# Designing a minibinder for a Clostridioides difficile OmpA/MotB family protein

The target is an OmpA/MotB family protein from Clostridioides difficile.

Target sequence: MSELKVDSKATLNKVYDMIKMMKNKIVIEGHTDNVPVKSSTHESNWDLSSSRAVSVVRYFVEEKGMDPRLFSATGCGEYQPLVSNETAKGRAENRRVNILITID

Starting binder: MSEEEFSEELFDRFVEMLRNGEKDPRIAKEFQELFLKLMKEGKLKLYVTDDGKVAEEQTREVRRELEEAYKKYKQ

Modelled complex:
């Protein structure tokens, strides 16, 4: 939760404005680039991506007061890149969360 | 001659509409319903990067539909 960057919180506030009145289930998917994790806090990109998703869910529930029953968090690791990992720009785009809304 | 560029971020435009439409909830609801409908249908995918940028993935046809709806609601 406290691991979110200030710029990410500002963008998540925009997403909150979009979804705040919705009753649909929301899945937050975390993703990483292909750079191996070097942190003692996270052992793998599986762990990092899961933690990223959890941080976003906690922000919406705990900071914005959204219904916790709407949310689930999923870590997808490094294996679903949005774009090529061969450039720094591509890796930055792959370090993301996907916000999915389920059909009722 | 059309010099219009359709490369602007649609997400930011819809957020602005929602925020401006807080004084008229019907406008905010109409924009929100279209965006969410397209997300539910898998035609629009929304990603937030860890450095705070939003990215949208959609076909050019879907992007055009959203831009036309935005222009219509701005009238």
């Amino acid at each position: 939760m406290s691991e979110l960057k200030v710029d990410s919180k500002a963008t998540l506030n925009k997403v909150y404005d979009m979804i705040k009145m919705m009753k649909n289930k929301i899945v937050i998917e975390g993703h990483t680039d292909n750079v191996p994790v070097k942190s003692s806090t996270h052992e793998s990109n599986w762990d990092l991506s899961s933690s990223r998703a959890v941080s976003v869910v906690r922000y919406f529930v705990e900071e914005k007061g959204m219904d916790p029953r709407l949310f689930s968090a999923t870590g997808c690791g490094e294996y679903q890149p949005l774009v090529s990992n061969e450039t720094a720009k591509g890796r930055a785009e792959n370090r993301r969360v996907n916000i999915l809304i389920t059909i009722d | 001659m059309s010099e219009e560029e359709f490369s602007e971020e649609l997400f930011d435009r819809f957020v602005e509409m929602l925020r401006n439409g807080e004084k008229d909830p019907r406008i905010a609801k109409e924009f929100q319903e279209l965006f969410l409908k397209l997300m539910k249908e898998g035609k629009l995918k929304l990603y937030v990067t860890d450095d705070g940028k939003v990215a949208e993935e959609q076909t050019r046809e879907v992007r055009r539909e959203l831009e036309e709806a935005y222009k219509k609601y701005k009238q």

Nothing here is measured in a laboratory: every structure and every outcome is a computed prediction.

## The binder's second strand and its neighbors

The binder's Thr49, on its second strand, only grazes the target's Ser8, Ala92, Glu93, Arg95 and Arg96. Does the Thr49→Lys design hold the target as well as the starting one?

Prediction: Yes, and even better. Lys49 lies against the target's Glu93 and forms a salt bridge with it. The long, positive side chain probably helps by reaching a charge that threonine cannot pair with. Lys49 is carried forward.

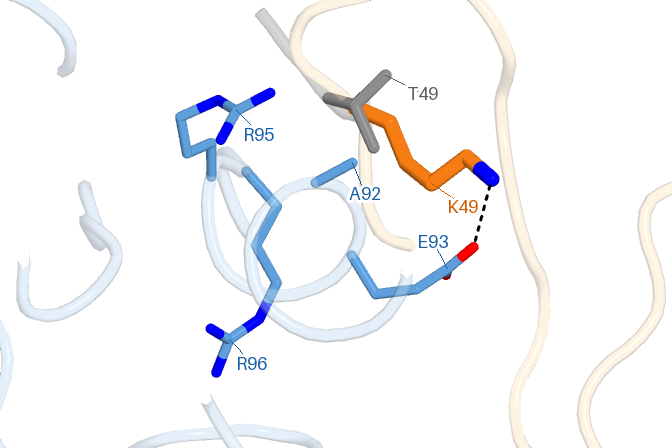
Thr49→Lys near the target's Ala92, Glu93, Arg95 and Arg96, with the old side chain gray, the new one orange and target residues blue. Dashes in these pictures mark polar contacts in a single prediction; some don't hold up in repeat predictions, and the text doesn't count them.

In the binder's first helix, Phe11 rests on the target's Lys14, Val15 and Met18. Is there any binding benefit from Phe11→Tyr?

Prediction: None, it is a large liability. Tyr11 keeps Lys14 and Met18 but loses Val15. The added hydroxyl likely fits poorly in this greasy patch.

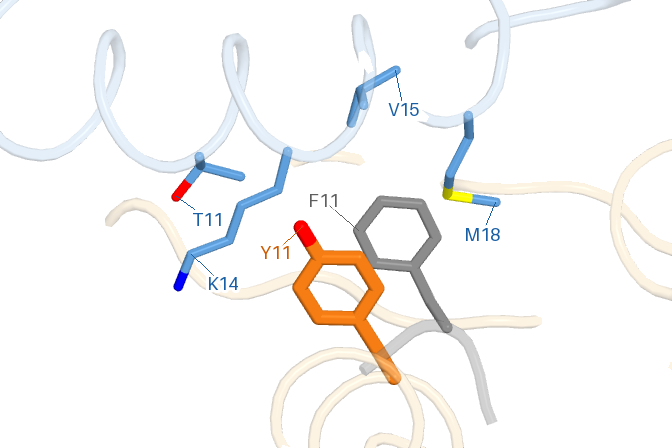
Phe11→Tyr beside the target's Thr11, Lys14, Val15 and Met18.

Glu57, on the binder's third strand, just brushes the target's Leu82. Should we consider Glu57→Phe a downgrade from the best design so far?

Prediction: Yes, a steep one. The ring finds no lasting partner, while the binder's Val48 trades the target's Ile99 for Thr11. A hydrophobic group with nothing to cover may be a burden.

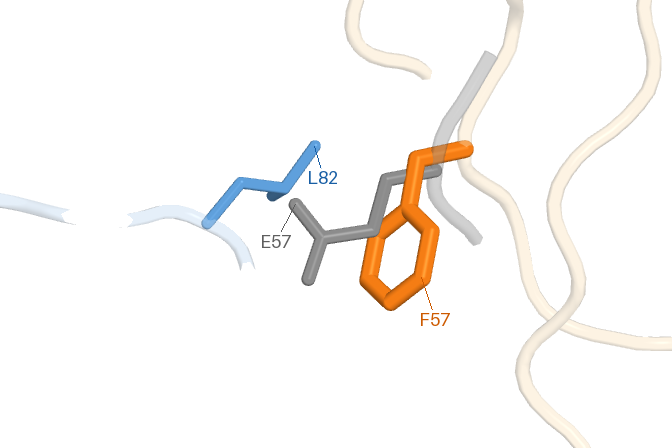
Glu57→Phe near the target's Leu82.

Back on the second strand, Val48 makes a backbone hydrogen bond with the target's Val97 and touches its Ile99. Do we keep or toss Val48→Ile?

Prediction: Keep; binding improves. Ile48 retains the hydrogen bond and leans on the target's Thr11 in place of Ile99. Isoleucine suits a strand as valine does, and its extra carbon plausibly fills the space better.

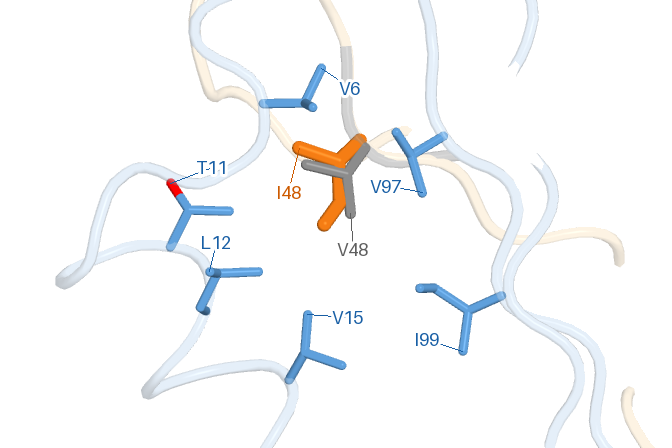
Val48→Ile among the target's Val6, Thr11, Leu12, Val15, Val97 and Ile99.

## The binder's periphery and the target's charged side chains

The binder's Gln58, on the third strand, has no regular contact with the target. Is the Gln58→Lys design a stronger or weaker binder than the best design so far?

Prediction: Much weaker. Lys58 also stays clear of the target. A few contacts shift elsewhere, but they offer no clear explanation.

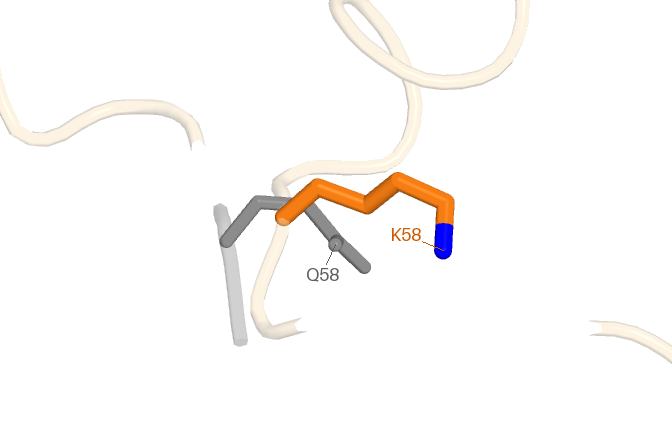
Gln58→Lys, with no target residue close enough to draw.

Neither Leu44, in a binder loop, nor Ala69, in its third helix, engages the target. Does the Leu44→Ile/Ala69→Gln design hold on as well as before?

Prediction: No, far less well. Neither new residue reaches the target, but the binder's Met39 and Leu46 both leave the target's Met18. Altered packing within the binder may be responsible, through either substitution or both.

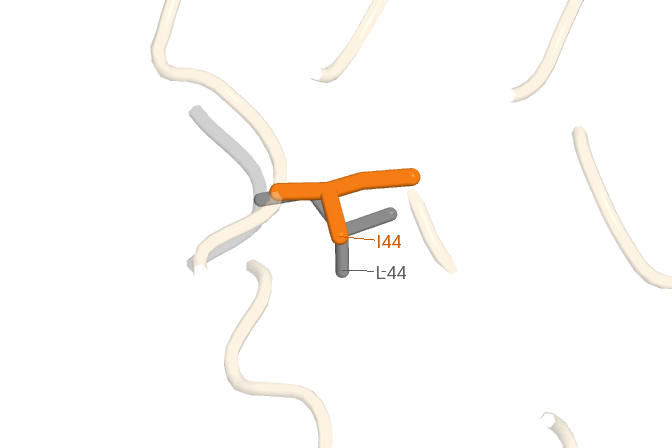
Leu44→Ile, with no target residue in range.

The binder's Val15, in the first helix, sits against the target's Lys14. Does Val15→Gln bring any benefit?

Prediction: None, it weakens binding. Gln15 still touches Lys14 and adds a hydrogen bond to its backbone. However, two salt bridges vanish, from binder Asp12 to target Lys14 and from binder Arg19 to target Asp17. One new bond probably cannot repay that loss.

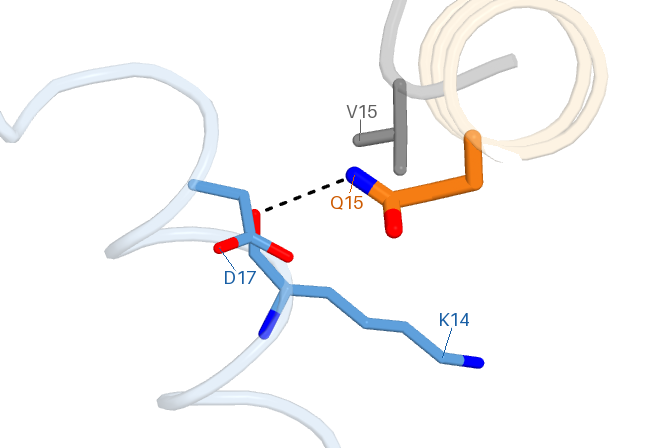
Val15→Gln beside the target's Lys14 and Asp17.

The binder's Lys45, on the second strand, has no steady partner, whereas its loop residue Asp50 holds the target's Arg95 by a salt bridge, a backbone hydrogen bond and packing. Is Lys45→Glu/Asp50→Glu a downgrade?

Prediction: Yes, a severe one. The design cannot be placed on the target with confidence. The longer acid at 50 might misalign the loop, or the charge reversal at 45 might do the damage; the two cannot be separated.

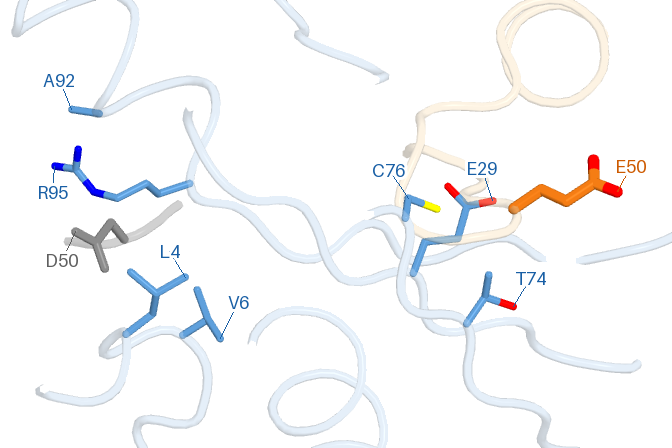
Asp50→Glu laid onto the earlier pose, near target residues including Glu29, Ala92 and Arg95.

## The helices and the loops that flank them

Glu22, in a binder loop, and Phe31, in the second helix, both lack steady target contacts. Keep or toss Glu22→Ala/Phe31→Tyr?

Prediction: Keep both; binding improves. Neither new residue engages the target, though the binder's Phe35 regains its contact with the target's Met18. The helices may settle more favorably, but that contact also appears in weaker designs, so the cause is unclear and neither substitution can claim the credit alone.

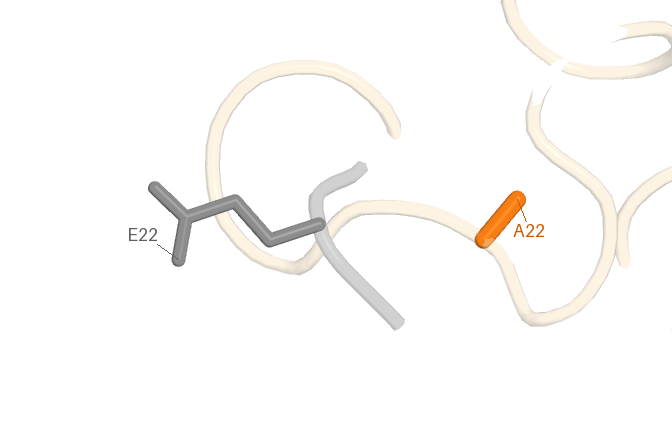
Glu22→Ala, with the old binder laid onto the new pose and no target residue nearby.

Ala28, also in the binder's second helix, makes no lasting contact with the target. Does Ala28→Gly give a stronger or a weaker binder?

Prediction: Much weaker, although no contacts are gained or lost. Glycine makes a backbone more flexible and may loosen a helix that supports the interface.

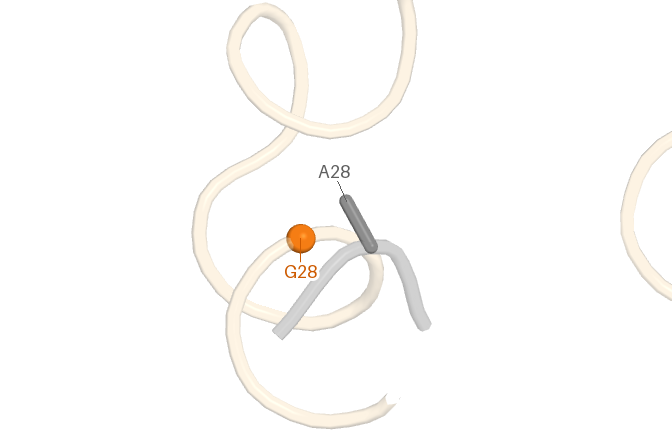
Ala28→Gly, with the old binder laid onto the new pose and no target residue in range.

We return to the binder's Phe11, seated on the target's Lys14, Val15 and Met18. Does the Phe11→Arg design hold on as well as the best design so far?

Prediction: No, far less well, and no reliable binding arrangement emerges. Arginine would bring a positive charge into a hydrophobic patch next to Lys14. Together with the tyrosine result, this suggests a site that needs a wholly nonpolar side chain.

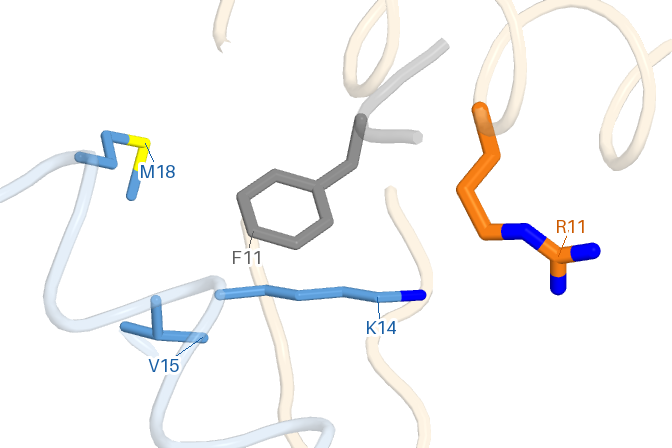
Phe11→Arg laid onto the earlier pose, by the target's Lys14, Val15 and Met18.

Lys43 lies in the loop leading to the binder's second strand, with no settled target contact. Is anything gained from Lys43→Pro?

Prediction: No, it is a serious liability. Pro43 has no partner either. The binder's Met39 and Leu46 lose the target's Met18, and its Phe6 loses the target's Val83, despite new contacts from the second helix. Proline's rigid backbone may change how helix and strand line up.

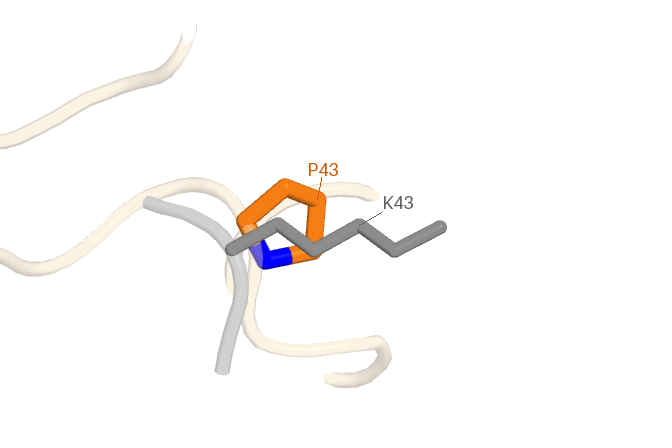
Lys43→Pro, with no target residue close enough to show.

In the best design so far, the binder's Gln32 (second helix) and Glu56 (third strand) make no consistent contact with the target. Does Gln32→Lys/Glu56→Val count as a downgrade?

Prediction: Yes, a large one. Lys32 reaches the target's Met21 and Val56 touches nothing steadily, while the binder's Leu36 comes off the target's Met18. The helices may be sliding toward Met21 at Met18's expense, though either substitution could be at fault.

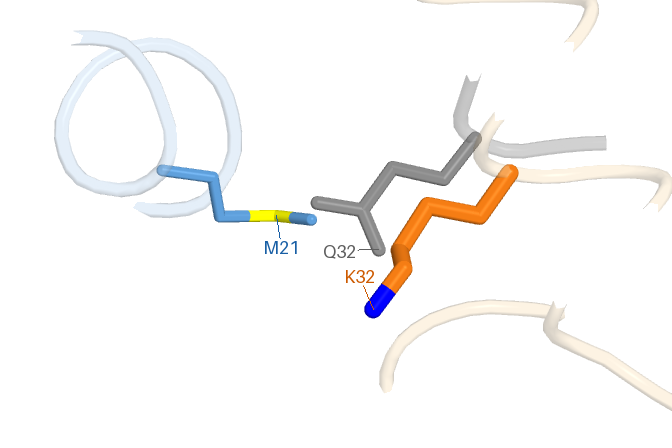
Gln32→Lys next to the target's Met21.

## The surfaces around the target's Leu82 and Asp17

The binder's Tyr47 extends from the second strand across the target's Leu82, Arg96 and Asn98. Should we keep or toss Tyr47→Glu?

Prediction: Toss; binding worsens sharply, and the complex has no dependable geometry. Glutamate might seem a good match for Arg96, but it probably cannot replace a broad ring covering three residues.

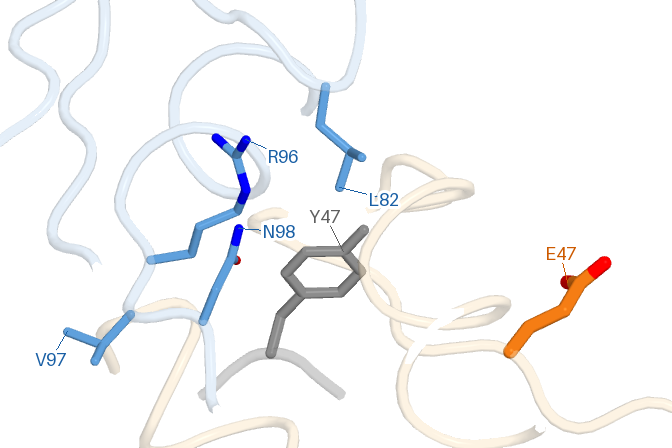
Tyr47→Glu laid onto the earlier pose, by the target's Leu82, Arg96, Val97 and Asn98.

Leu18, in the binder's first helix, touches the target's Asp17 and Met18. Is the Leu18→Arg design stronger or weaker than the best design so far?

Prediction: Neither, it is about on par. Arg18 gives up that packing for a hydrogen bond to the backbone of Asp17, apparently an even trade. Leucine stays.

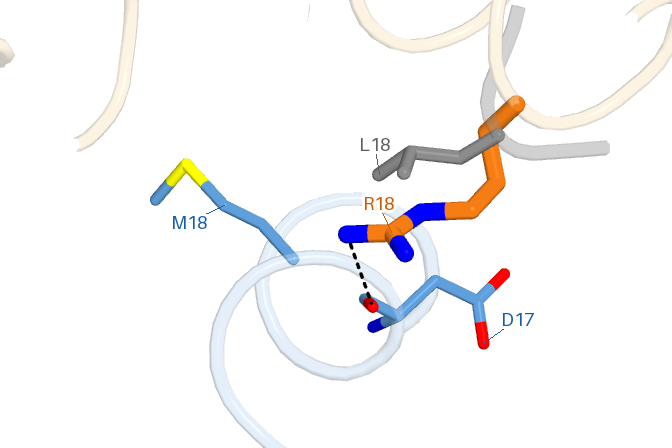
Leu18→Arg beside the target's Asp17 and Met18.

Phe6, on the binder's first strand, covers the target's Leu82 and Val83, while its Ala28 has no steady partner. Does the Phe6→Glu/Ala28→Gly design hold on as well as before?

Prediction: No, far less well. Glu6 loses both contacts, Gly28 just skims the target's Met21, and the binder's Leu36 leaves the target's Met18. Losing the ring is plausibly costly, but Ala28→Gly does great harm alone, so Phe6's share is unknown.

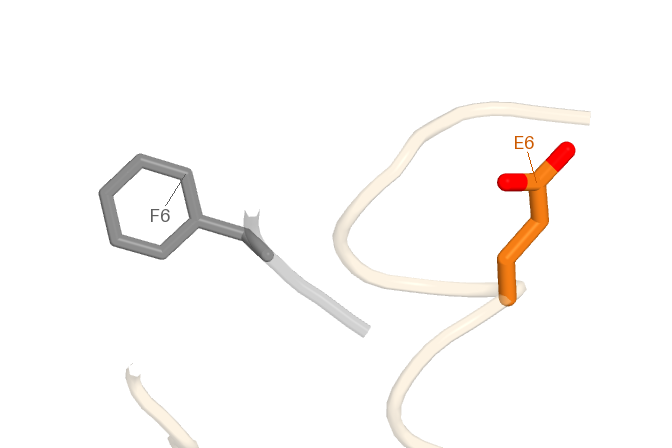
Phe6→Glu, with the old binder laid onto the new pose and no target residue near enough to draw.

On the binder's second strand, Lys45 has no regular partner and Tyr47 spans the target's Leu82, Arg96 and Asn98. Is there any benefit from Lys45→Glu/Tyr47→Arg?

Prediction: None, it is a major liability, leaving the binder's position uncertain. Arg47 would remove the ring and put a positive charge near Arg96. Yet Lys45→Glu is present in both this design and the Asp50→Glu one, and could contribute to both losses.

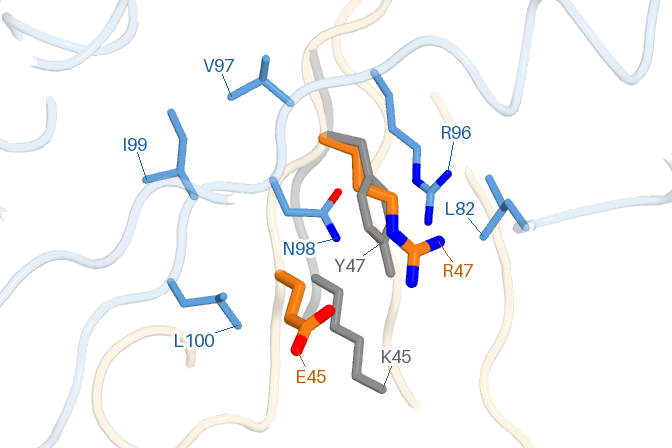
Lys45→Glu/Tyr47→Arg near target residues including Leu82, Arg96 and Asn98.

## What this target wants from a binder

The best design carries Glu22→Ala/Phe31→Tyr/Val48→Ile/Thr49→Lys. It is predicted to bind far better than the starting design, with a confidently modelled interface.

Final binder: MSEEEFSEELFDRFVEMLRNGAKDPRIAKEYQELFLKLMKEGKLKLYIKDDGKVAEEQTREVRRELEEAYKKYKQ

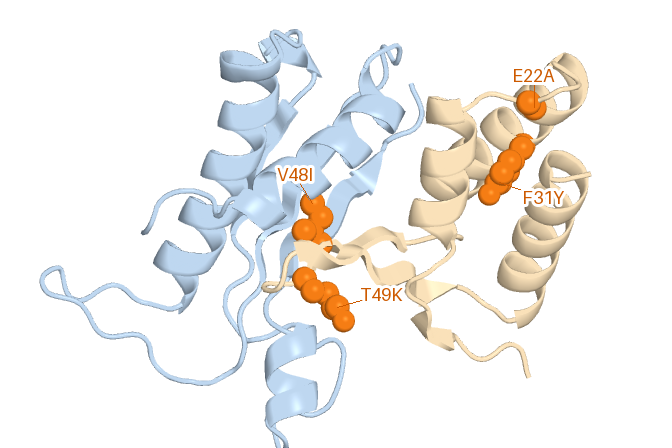
The final complex, with the target pale blue, the binder pale orange and the side chains that differ from the start as orange spheres.

The predictions favor a binder strand that pairs with the target's, through backbone hydrogen bonds from Leu46, Ile48 and Asp50 to the target's Ile99, Val97 and Arg95. Along it they favor an aromatic ring at 47, isoleucine over valine at 48, and a lysine at 49 facing the target's Glu93. Asp50 forms salt bridges with the target's Arg52 and Arg95, and Phe6 covers its Leu82 and Val83, though neither binder residue is tested alone.

They also favor a hydrophobic cluster around the target's Met18, built from the binder's Phe11, Phe14, Phe35, Leu36, Met39 and Leu46. Beside it, valine at binder position 15 preserves the salt bridges to the target's Lys14 and Asp17, and position 18 accepts leucine or arginine.

The predictions disfavor polar additions at binder positions 11 and 15, charge in place of the ring at 47, glycine at 28, proline at 43, phenylalanine at 57 and lysine at 58. Several of these positions make little or no contact with the target, so distance from the interface does not make a substitution safe.